Mutational analysis of a minibinder against a bacterial DUF86 domain-containing protein

Target, DUF86 domain-containing protein: MEKKDVKHLRNMLEGAKDGVGFSKNRTRTDLDGDRQLTLSLLKSLEMIGMAAARVSKTCQNGCEPIPWKQVIEMKQQVVHTYWEIDRDWVWDRITRDLPPLIEALENVLASEGD

Starting minibinder, 78 residues: SLTVNGMTLKELYYKSSDDQDASVDLLDDIEEFIDKADDSEAKDKKVAQKAFKAQKAFVKGYNKFMDNFAVAVYDLNN

Modelled complex:
């Protein structure tokens, strides 16, 4: 696995952990009244998508548990959400998609030491 | 809707987002050059190291610009 792929995988993991961390002990309803929380979650998703787009195709093919097309598309989806907010979409990405992504990224990065 | 060079504000935002991606791509390419350069490329490596430092600072500044633009767009729509 190339050095640049490891960097971007680590950036994806950092963004995913931040997003889950910001949502800890929160509810979907909190997004309706908390501008800073909502913007922090959007930023986390954007960072993940930006990093994912820069992981080489070879590395993506070797990390099949990660839904690369969906994750890469998140930056563009976040860009649309700044123009027409969809707090349900944001919440679902954070609470449903990020925990399994973290697990997959941790597994990939742990095998890097082998 | 008002346009500049055929672009609405939304299209300017999308363009800015694409340029952010390109600025990071260039930073990655310069870093890879530095990593692959050996002693036979010592002059080019030194130039690339200077370019990397400058481009890294540019990317950091561009990220801040994009954060501010995104917040302003969010506030416009919410």
């Amino acid at each position: 696995m190339e050095k640049k792929d490891v960097k971007h995988l680590r950036n994806m993991l950092e963004g995913a952990k931040d997003g889950v961390g910001f949502s800890k002990n929160r509810t979907r309803t909190d997004l309706d009244g908390d501008r800073q929380l909502t913007l922090s979650l959007l930023k986390s998703l954007e960072m993940i998508g930006m990093a994912a787009a820069r992981v080489s195709k070879t590395c993506q093919n070797g990390c099949e548990p990660i839904p690369w097309k969906q994750v890469i598309e998140m930056k563009q989806q976040v860009v649309h959400t700044y123009w027409e907010i969809d707090r349900d979409w944001v919440w679902d990405r954070i609470t449903r998609d990020l925990p399994p992504l973290i697990e997959a990224l941790e597994n990939v990065l742990a095998s890097e030491g082998d | 809707s008002l346009t500049v060079n055929g672009m609405t504000l939304k299209e300017l935002y999308y363009k800015s987002s694409d340029d952010q991606d390109a600025s990071v791509d260039l930073l990655d390419d310069i870093e890879e050059f530095i990593d692959k350069a050996d002693d036979s490329e010592a002059k080019d490596k030194k130039v690339a190291q200077k370019a990397f430092k400058a481009q890294k600072a540019f990317v950091k500044g561009y990220n801040k610009f994009m954060d501010n633009f995104a917040v302003a767009v969010y506030d416009l729509n919410n």

The site on the target was mostly helical. It combined basic residues (K3, K7, R35, K43, R54, K75 and R87) with a largely nonpolar surface that included L39, L42, V79, Y82, W83 and I85. Helix 1 of the starting binder ran from target W83 past K75 and R54 to K7 and K3, while helix 2 lay against target Y82 and the stretch from R35 to K43.

All structures were computed, and each change in binding reflects how a structure prediction rated the variant's interface, not a measurement. Every round mutated the best design so far, termed the template.

1. With Y74->N/D75->H, predicted binding weakened sharply. In helix 2 of the binder, Y74 had packed against target T38, L39, L42, Y82 and I85 and hydrogen-bonded to R87, while binder D75 had formed a salt bridge with target R35. The variant could not be placed reliably on the target. Removing a large ring and a neighbouring charge together probably left this helix poorly anchored, and the starting design remained the template.

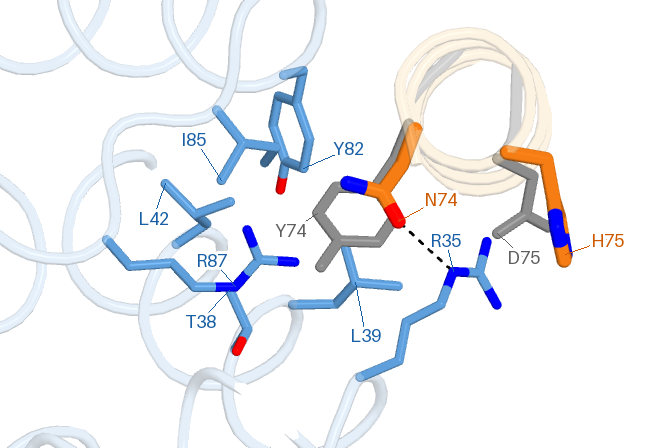
Binder Y74->N/D75->H, with old side chains in gray, new ones in orange and target residues, including R35, L39, Y82 and R87, in blue. These views use one predicted model apiece and draw its polar contacts as dashes; some don't hold up in repeat predictions, and the text doesn't count them.

2. Variant Q20->N had lower predicted affinity than the template and was dropped. Binder Q20, in helix 1, had rested on target M50, which asparagine scarcely reached. The hydrogen bonds from binder N77 to the backbone of target Y82 and W83 also disappeared. Since asparagine keeps the amide but is one methylene shorter, reach appeared to matter at position 20.

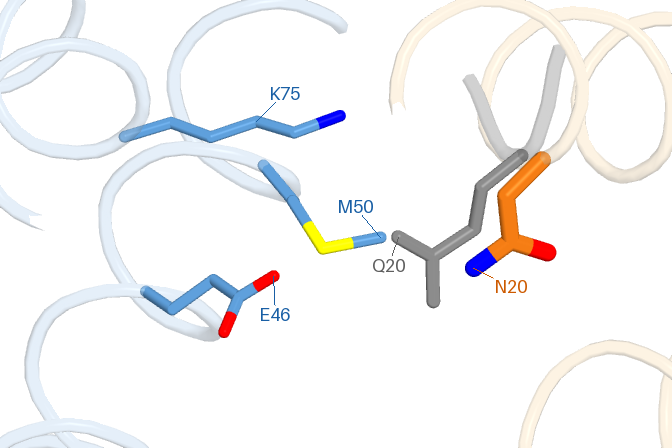
Binder Q20->N with target E46, M50 and K75.

3. Against the target, the Y13->F/D35->M form was predicted to perform on a par with the template. Binder F13 kept the tyrosine's packing on target V79 and W83 and added Y82. Farther along helix 1, M35 still lay against target K3 but could not form the aspartate's salt bridge. The changes may have offset each other or mattered little, and neither was kept.

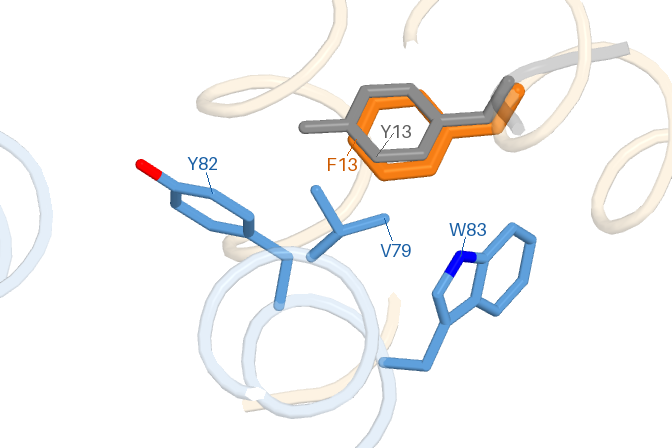
Binder Y13->F with target V79, Y82 and W83.

4. Computed binding after L9->F/D75->E was reduced, and the template stood. Binder F9, in helix 1, packed on target W83 as leucine had, whereas E75 lost the salt bridge to target R35 despite keeping its charge. Hydrogen bonding to the target backbone shifted from binder N77 to N78. Either the bulkier ring or the longer acid could have been responsible.

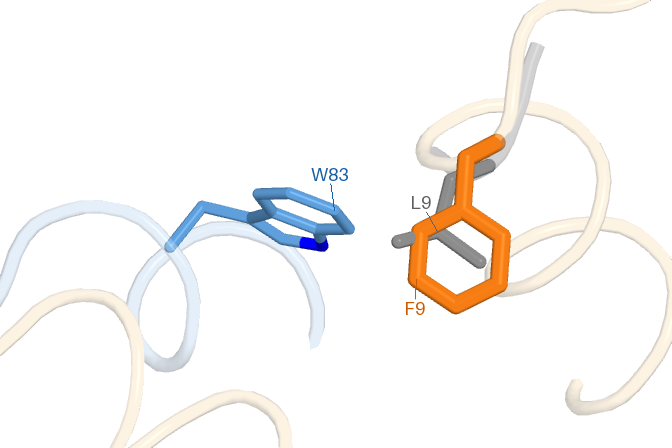
Binder L9->F beside target W83.

5. After A70->L/N78->Q, the binder was expected to bind as before. Leucine at position 70 of helix 2 met target Y82, as alanine had. In the loop after that helix, Q78 exchanged the asparagine's packing on target I85 for a hydrogen bond to R87. Elsewhere, binder D67 came close to the like-charged target E46, and binder N77 lost its bond to the W83 backbone. Gains and losses may have balanced, and the pair was not adopted.

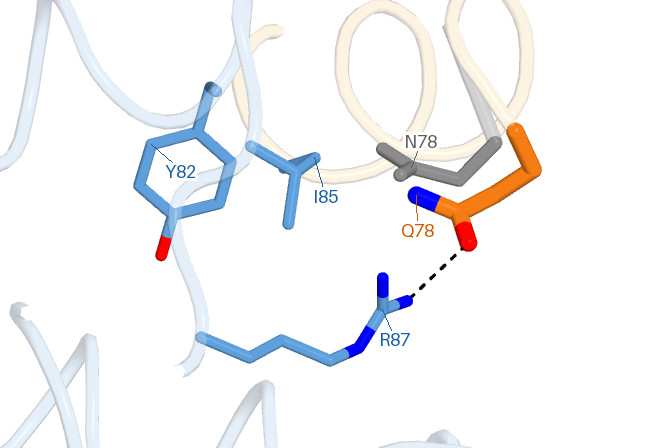
Binder N78->Q with target Y82, I85 and R87.

6. With L9->W, modelled binding weakened, and the mutation was discarded. Binder L9 had packed on target W83, but the larger tryptophan only grazed it. As in round 4, binder N77 lost its bonds to the backbone of target Y82 and W83, while binder N78 bonded to that of Y82 and I85. The recurrence suggested that an aromatic side chain at position 9 disturbed the fit around W83.

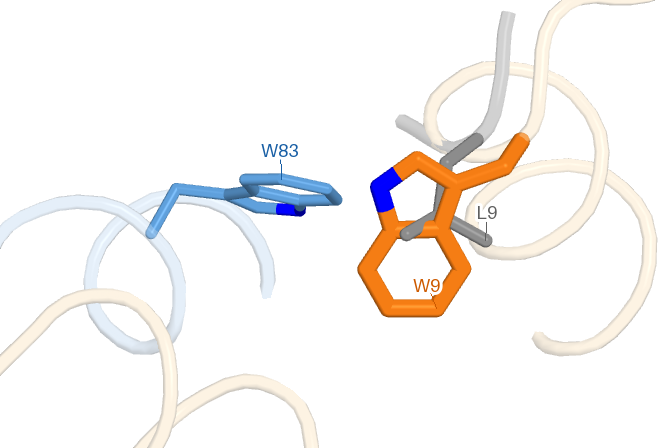
Binder L9->W beside target W83.

7. Variant V71->I/N77->L matched the template in predicted affinity and was not retained. Binder position 71, in helix 2, only brushed target R35 and L39 with either side chain. Binder L77 still packed on target W83 but could not reproduce the asparagine's hydrogen bonds to the target backbone. Those bonds thus seemed dispensable, making their loss a doubtful explanation for the earlier declines.

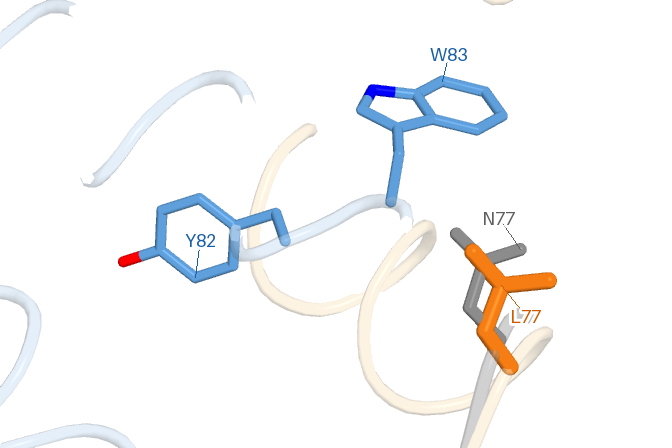
Binder N77->L with target Y82 and W83.

8. The Y74->F/N78->Q form was predicted to perform better than the template and replaced it. Binder F74 kept the ring's packing on target T38, L39, L42, Y82 and I85 but lacked the hydroxyl that had bonded to R87. Binder Q78 left target I85 and bonded to R87 instead. Because N78->Q had brought no gain alongside A70->L, the benefit plausibly came from the less polar ring or from this division of roles, although neither mutation was tested alone.

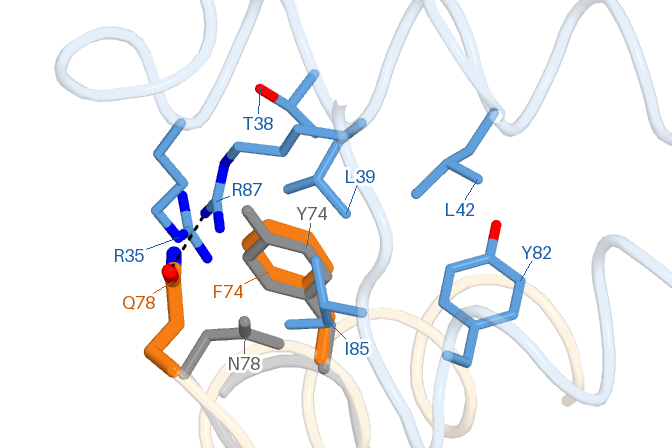
Binder Y74->F/N78->Q with target residues including L39, L42, Y82, I85 and R87.

9. Predicted binding to the target after D67->W/F74->W was reduced. In helix 2, binder W67 lay against target L39 and K43, replacing the aspartate's salt bridge to K43. Binder W74 kept the phenylalanine's partners and also reached target R87. The wider packing may not have made up for the lost charge pair, or the indole may have fitted less well. The round 8 template was kept.

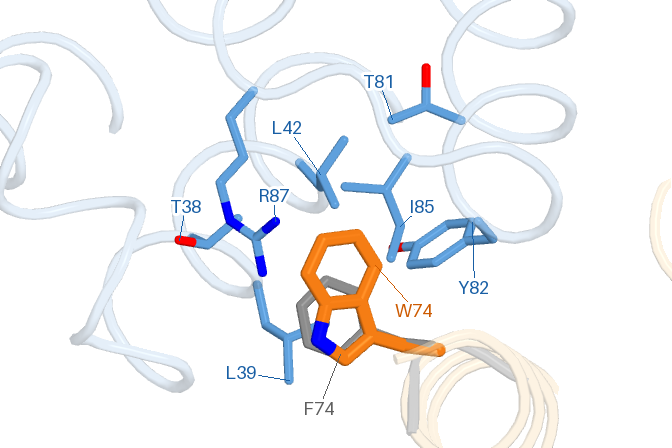
Binder F74->W with target residues including T38, L42, Y82 and R87.

10. After A70->M/N77->W, the binder was expected to bind far more loosely, and the pair was rejected. Binder M70 still touched target Y82, and W77 still packed on target W83 but lost the bond to the Y82 backbone. Binder F74 also lost contact with target Y82, and binder Q20 lost a hydrogen bond to target K75. Leucine had been tolerated at each position in separate rounds, so these larger replacements may together have crowded helix 2 out of position.

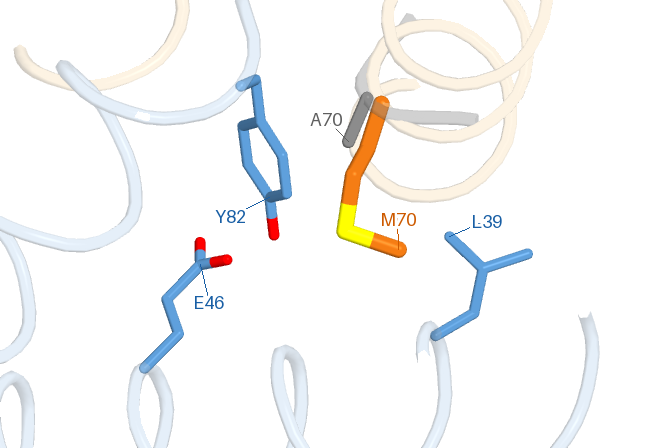
Binder A70->M with target L39, E46 and Y82.

11. With Y13->F/N77->V, computed binding held steady, and the template did not change. Binder F13 covered target V79, Y82 and W83 just as the template's tyrosine had. Binder V77 stayed against target W83 without bonding to the Y82 backbone. In agreement with rounds 3 and 7, neither the hydroxyl at position 13 nor the amide at position 77 appeared essential.

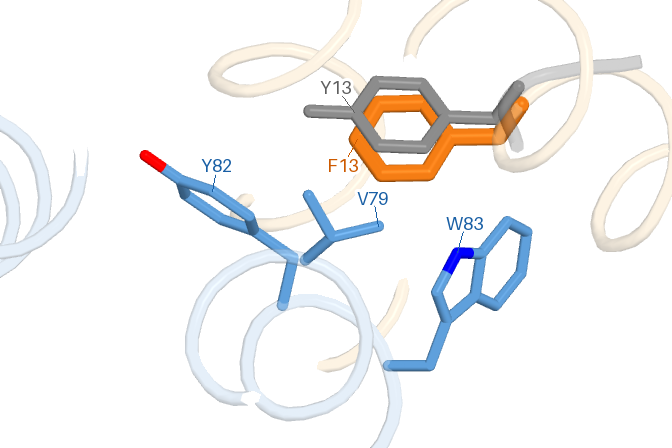
Binder Y13->F beside target V79, Y82 and W83.

12. Variant V71->A showed increased predicted affinity and became the template. Binder V71 had packed on target L39 in the preceding template, whereas alanine made only glancing contact with L39 and R35. The hydrogen bond from binder Q20 to target K75 was also lost. The gain belonged to this single mutation, but the contacts did not explain it.

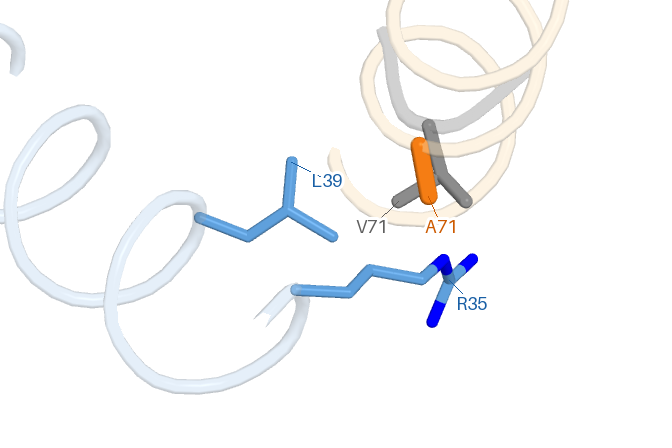
Binder V71->A with target R35 and L39.

13. Against the target, the Y13->N/V24->L form was predicted to outperform the template, and both mutations were carried forward. Binder N13 gave up the ring's contacts with target V79 and Y82 but stayed against W83 and hydrogen-bonded to it. Also in helix 1, L24 kept the valine's packing on target R54 and extended to M50, while binder Q20 regained its bond to target K75. The new polar contact, the longer hydrophobic reach or both could have helped.

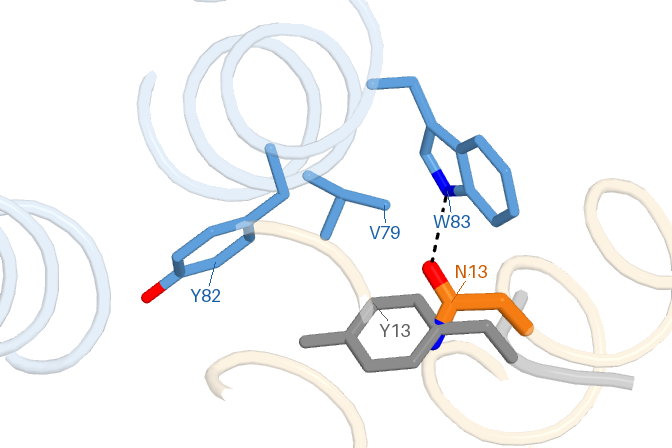
Binder Y13->N with target V79, Y82 and W83.

14. Modelled binding after D28->F was reduced, so the aspartate stayed. Binder D28, in helix 1, had touched target K4, formed a salt bridge with K7 and hydrogen-bonded to H8. Phenylalanine offered only packing, against target H8 and R54. Other losses included binder L24's contact with target M50 and binder D35's salt bridge with target K3. This basic patch appeared to suit a carboxylate better than a nonpolar ring.

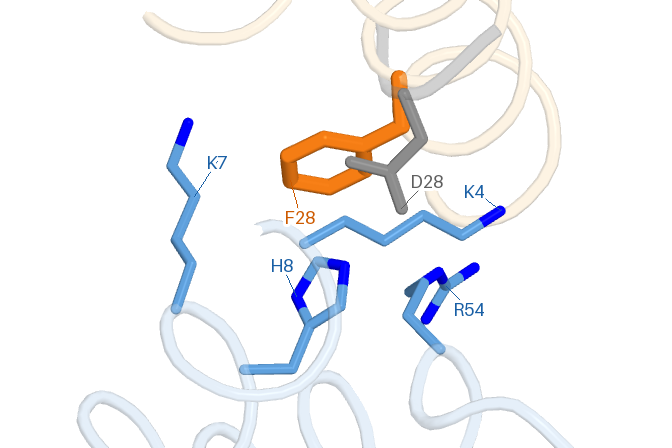
Binder D28->F with target K4, K7, H8 and R54.

15. After K10->V/D25->E, the binder was expected to bind much more weakly, and the variant was set aside. In helix 1, K10 had packed on target W83 and D25 had paired with target R54, but neither replacement held a stable contact. Binder D21 also lost its hold on R54, which now paired with binder D28. The longer acid may have disrupted the network around this arginine, and valine may have been too short to reach W83. The two effects were not separated.

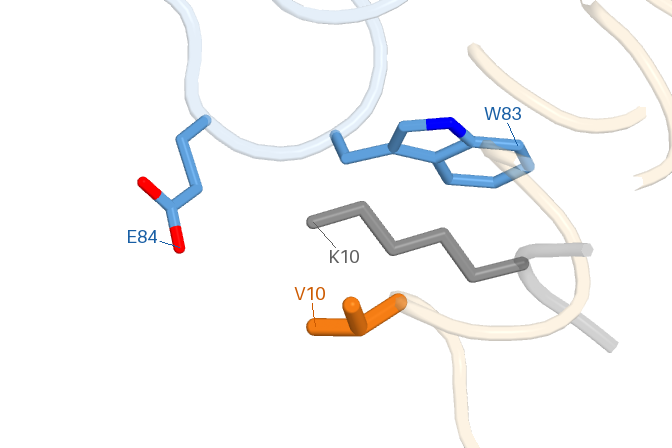
Binder K10->V with target W83 and E84.

16. With D25->T/D75->W, predicted binding fell steeply, and the template was retained. Binder T25 hardly reached target R54, and W75 lay across target R35, Q36 and L39, so each mutation removed a salt bridge to an arginine. New contacts, including a salt bridge from binder K10 to target E84, did not compensate. The result was consistent with a need for aspartate at one or both positions.

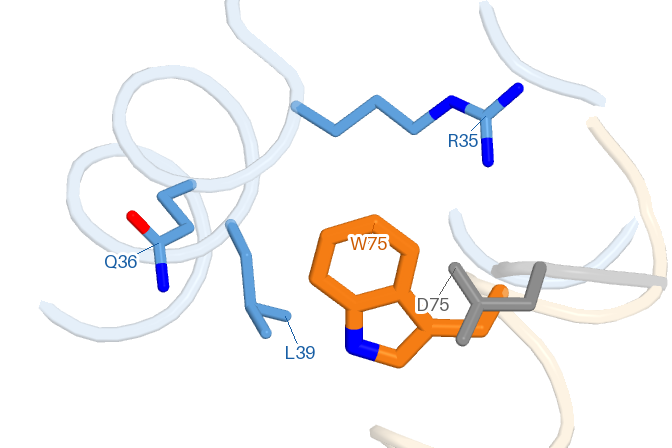
Binder D75->W with target R35, Q36 and L39.

17. Variant Y14->K/F74->W had decreased computed affinity relative to the template and was not kept. In helix 1, K14 contacted target Q76 in place of the tyrosine's partner, V79. Binder W74 gained target R87 but lost the phenylalanine's contact with R35. Tryptophan at position 74 had also accompanied the decline in round 9, hinting that it was too large, although a second mutation was present each time.

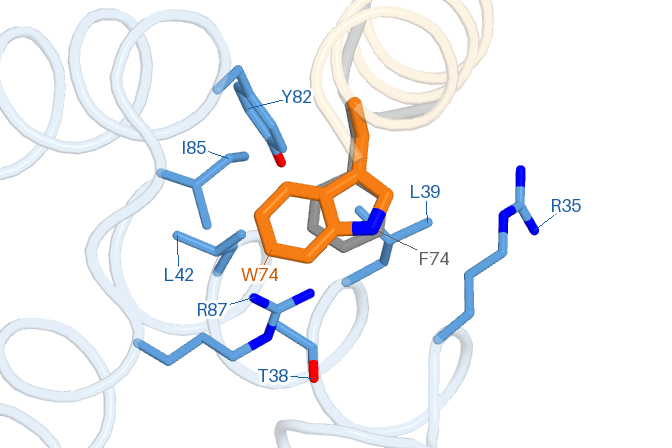
Binder F74->W with target residues including R35, L39, Y82 and R87.

18. The E31->P/F74->N form was predicted to perform far worse than the template and was discarded. Binder E31 had formed a salt bridge with target K7, and F74 had sat among target R35, T38, L39, L42, Y82 and I85. No dependable arrangement of the complex emerged, as with asparagine at position 74 in round 1. Loss of the ring was a likely cause, but proline, which lacks a backbone amide hydrogen, could also have distorted helix 1.

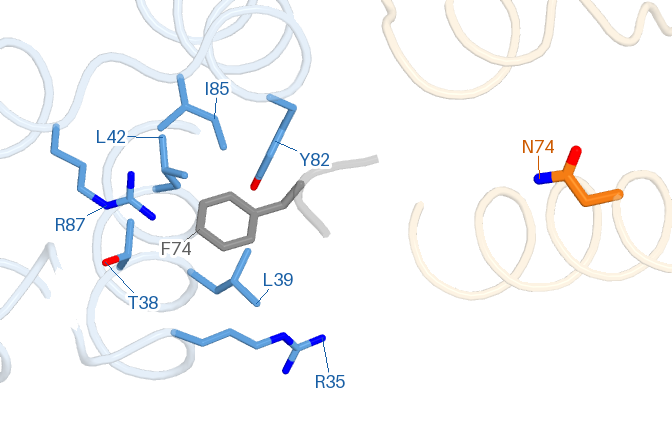
Binder F74->N, superimposed on the template's pose, with target residues including L39, L42, Y82 and I85.

19. Predicted binding after S17->D/N77->Q was reduced, and the template stood. In helix 1, D17 kept the backbone hydrogen bond with target K75, replaced the serine's side-chain bond with a salt bridge, and packed on K75 and V79. Binder Q77 remained against target W83 and I85 but lost the bond to the Y82 backbone, and binder Q20 came away from target M50. The contacts gave no clear cause, since that backbone bond had been expendable in rounds 7 and 11.

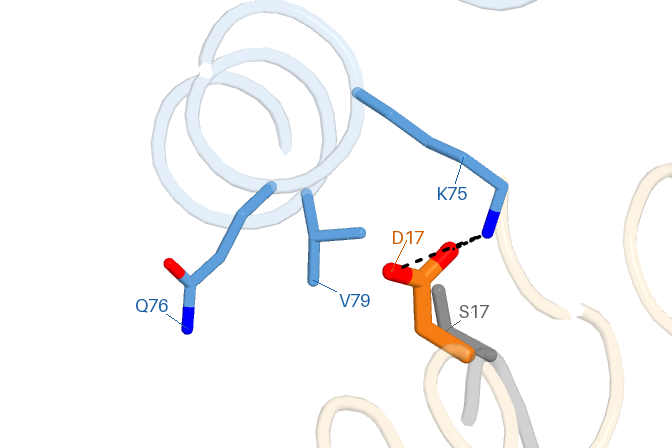
Binder S17->D with target K75, Q76 and V79.

The best design overall was the template from round 13. It carried Y13->N/V24->L/V71->A/Y74->F/N78->Q, had a confidently modelled interface and was predicted to bind far better than the starting design.

Final minibinder: SLTVNGMTLKELNYKSSDDQDASLDLLDDIEEFIDKADDSEAKDKKVAQKAFKAQKAFVKGYNKFMDNFAAAVFDLNQ

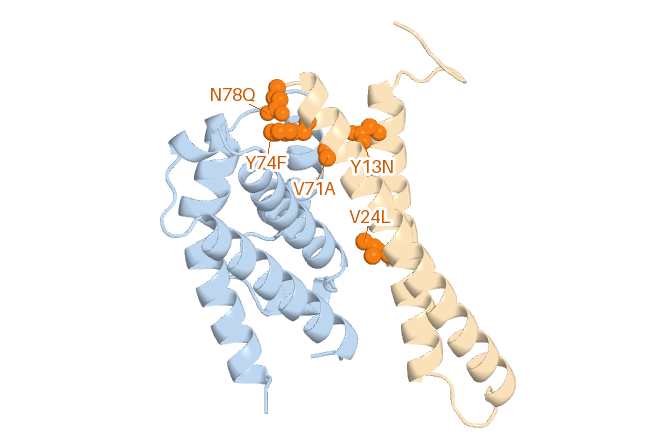
The final complex, with the target in pale blue, the binder in pale orange and side chains that differ from the start as orange spheres.

The predictions favoured a binder with an aromatic anchor at position 74, set among target T38, L39, L42, Y82 and I85. Phenylalanine served best there, paired with binder Q78 to bond to target R87, and alanine was preferred to valine at nearby position 71. Target W83 was enclosed by binder L9, K10, N13, V73 and N77, with leucine or valine also tolerated at 77. Target M50 was best met by side chains long enough to reach it, namely binder Q20 and L24, the latter tested only together with N13.

Around this packing, the predictions favoured acids opposite the target's basic residues: binder D21 and D25 at target R54, D21 also at K75, D28 and E31 at K7, D67 at K43 and D75 at R35. The acid at binder position 35 seemed less important. Single mutations argued against tryptophan at 9, asparagine at 20 and phenylalanine at 28. Paired mutations argued, less specifically, against asparagine or tryptophan at 74, large side chains at both 70 and 77, and replacing D25 or D75, even with glutamate.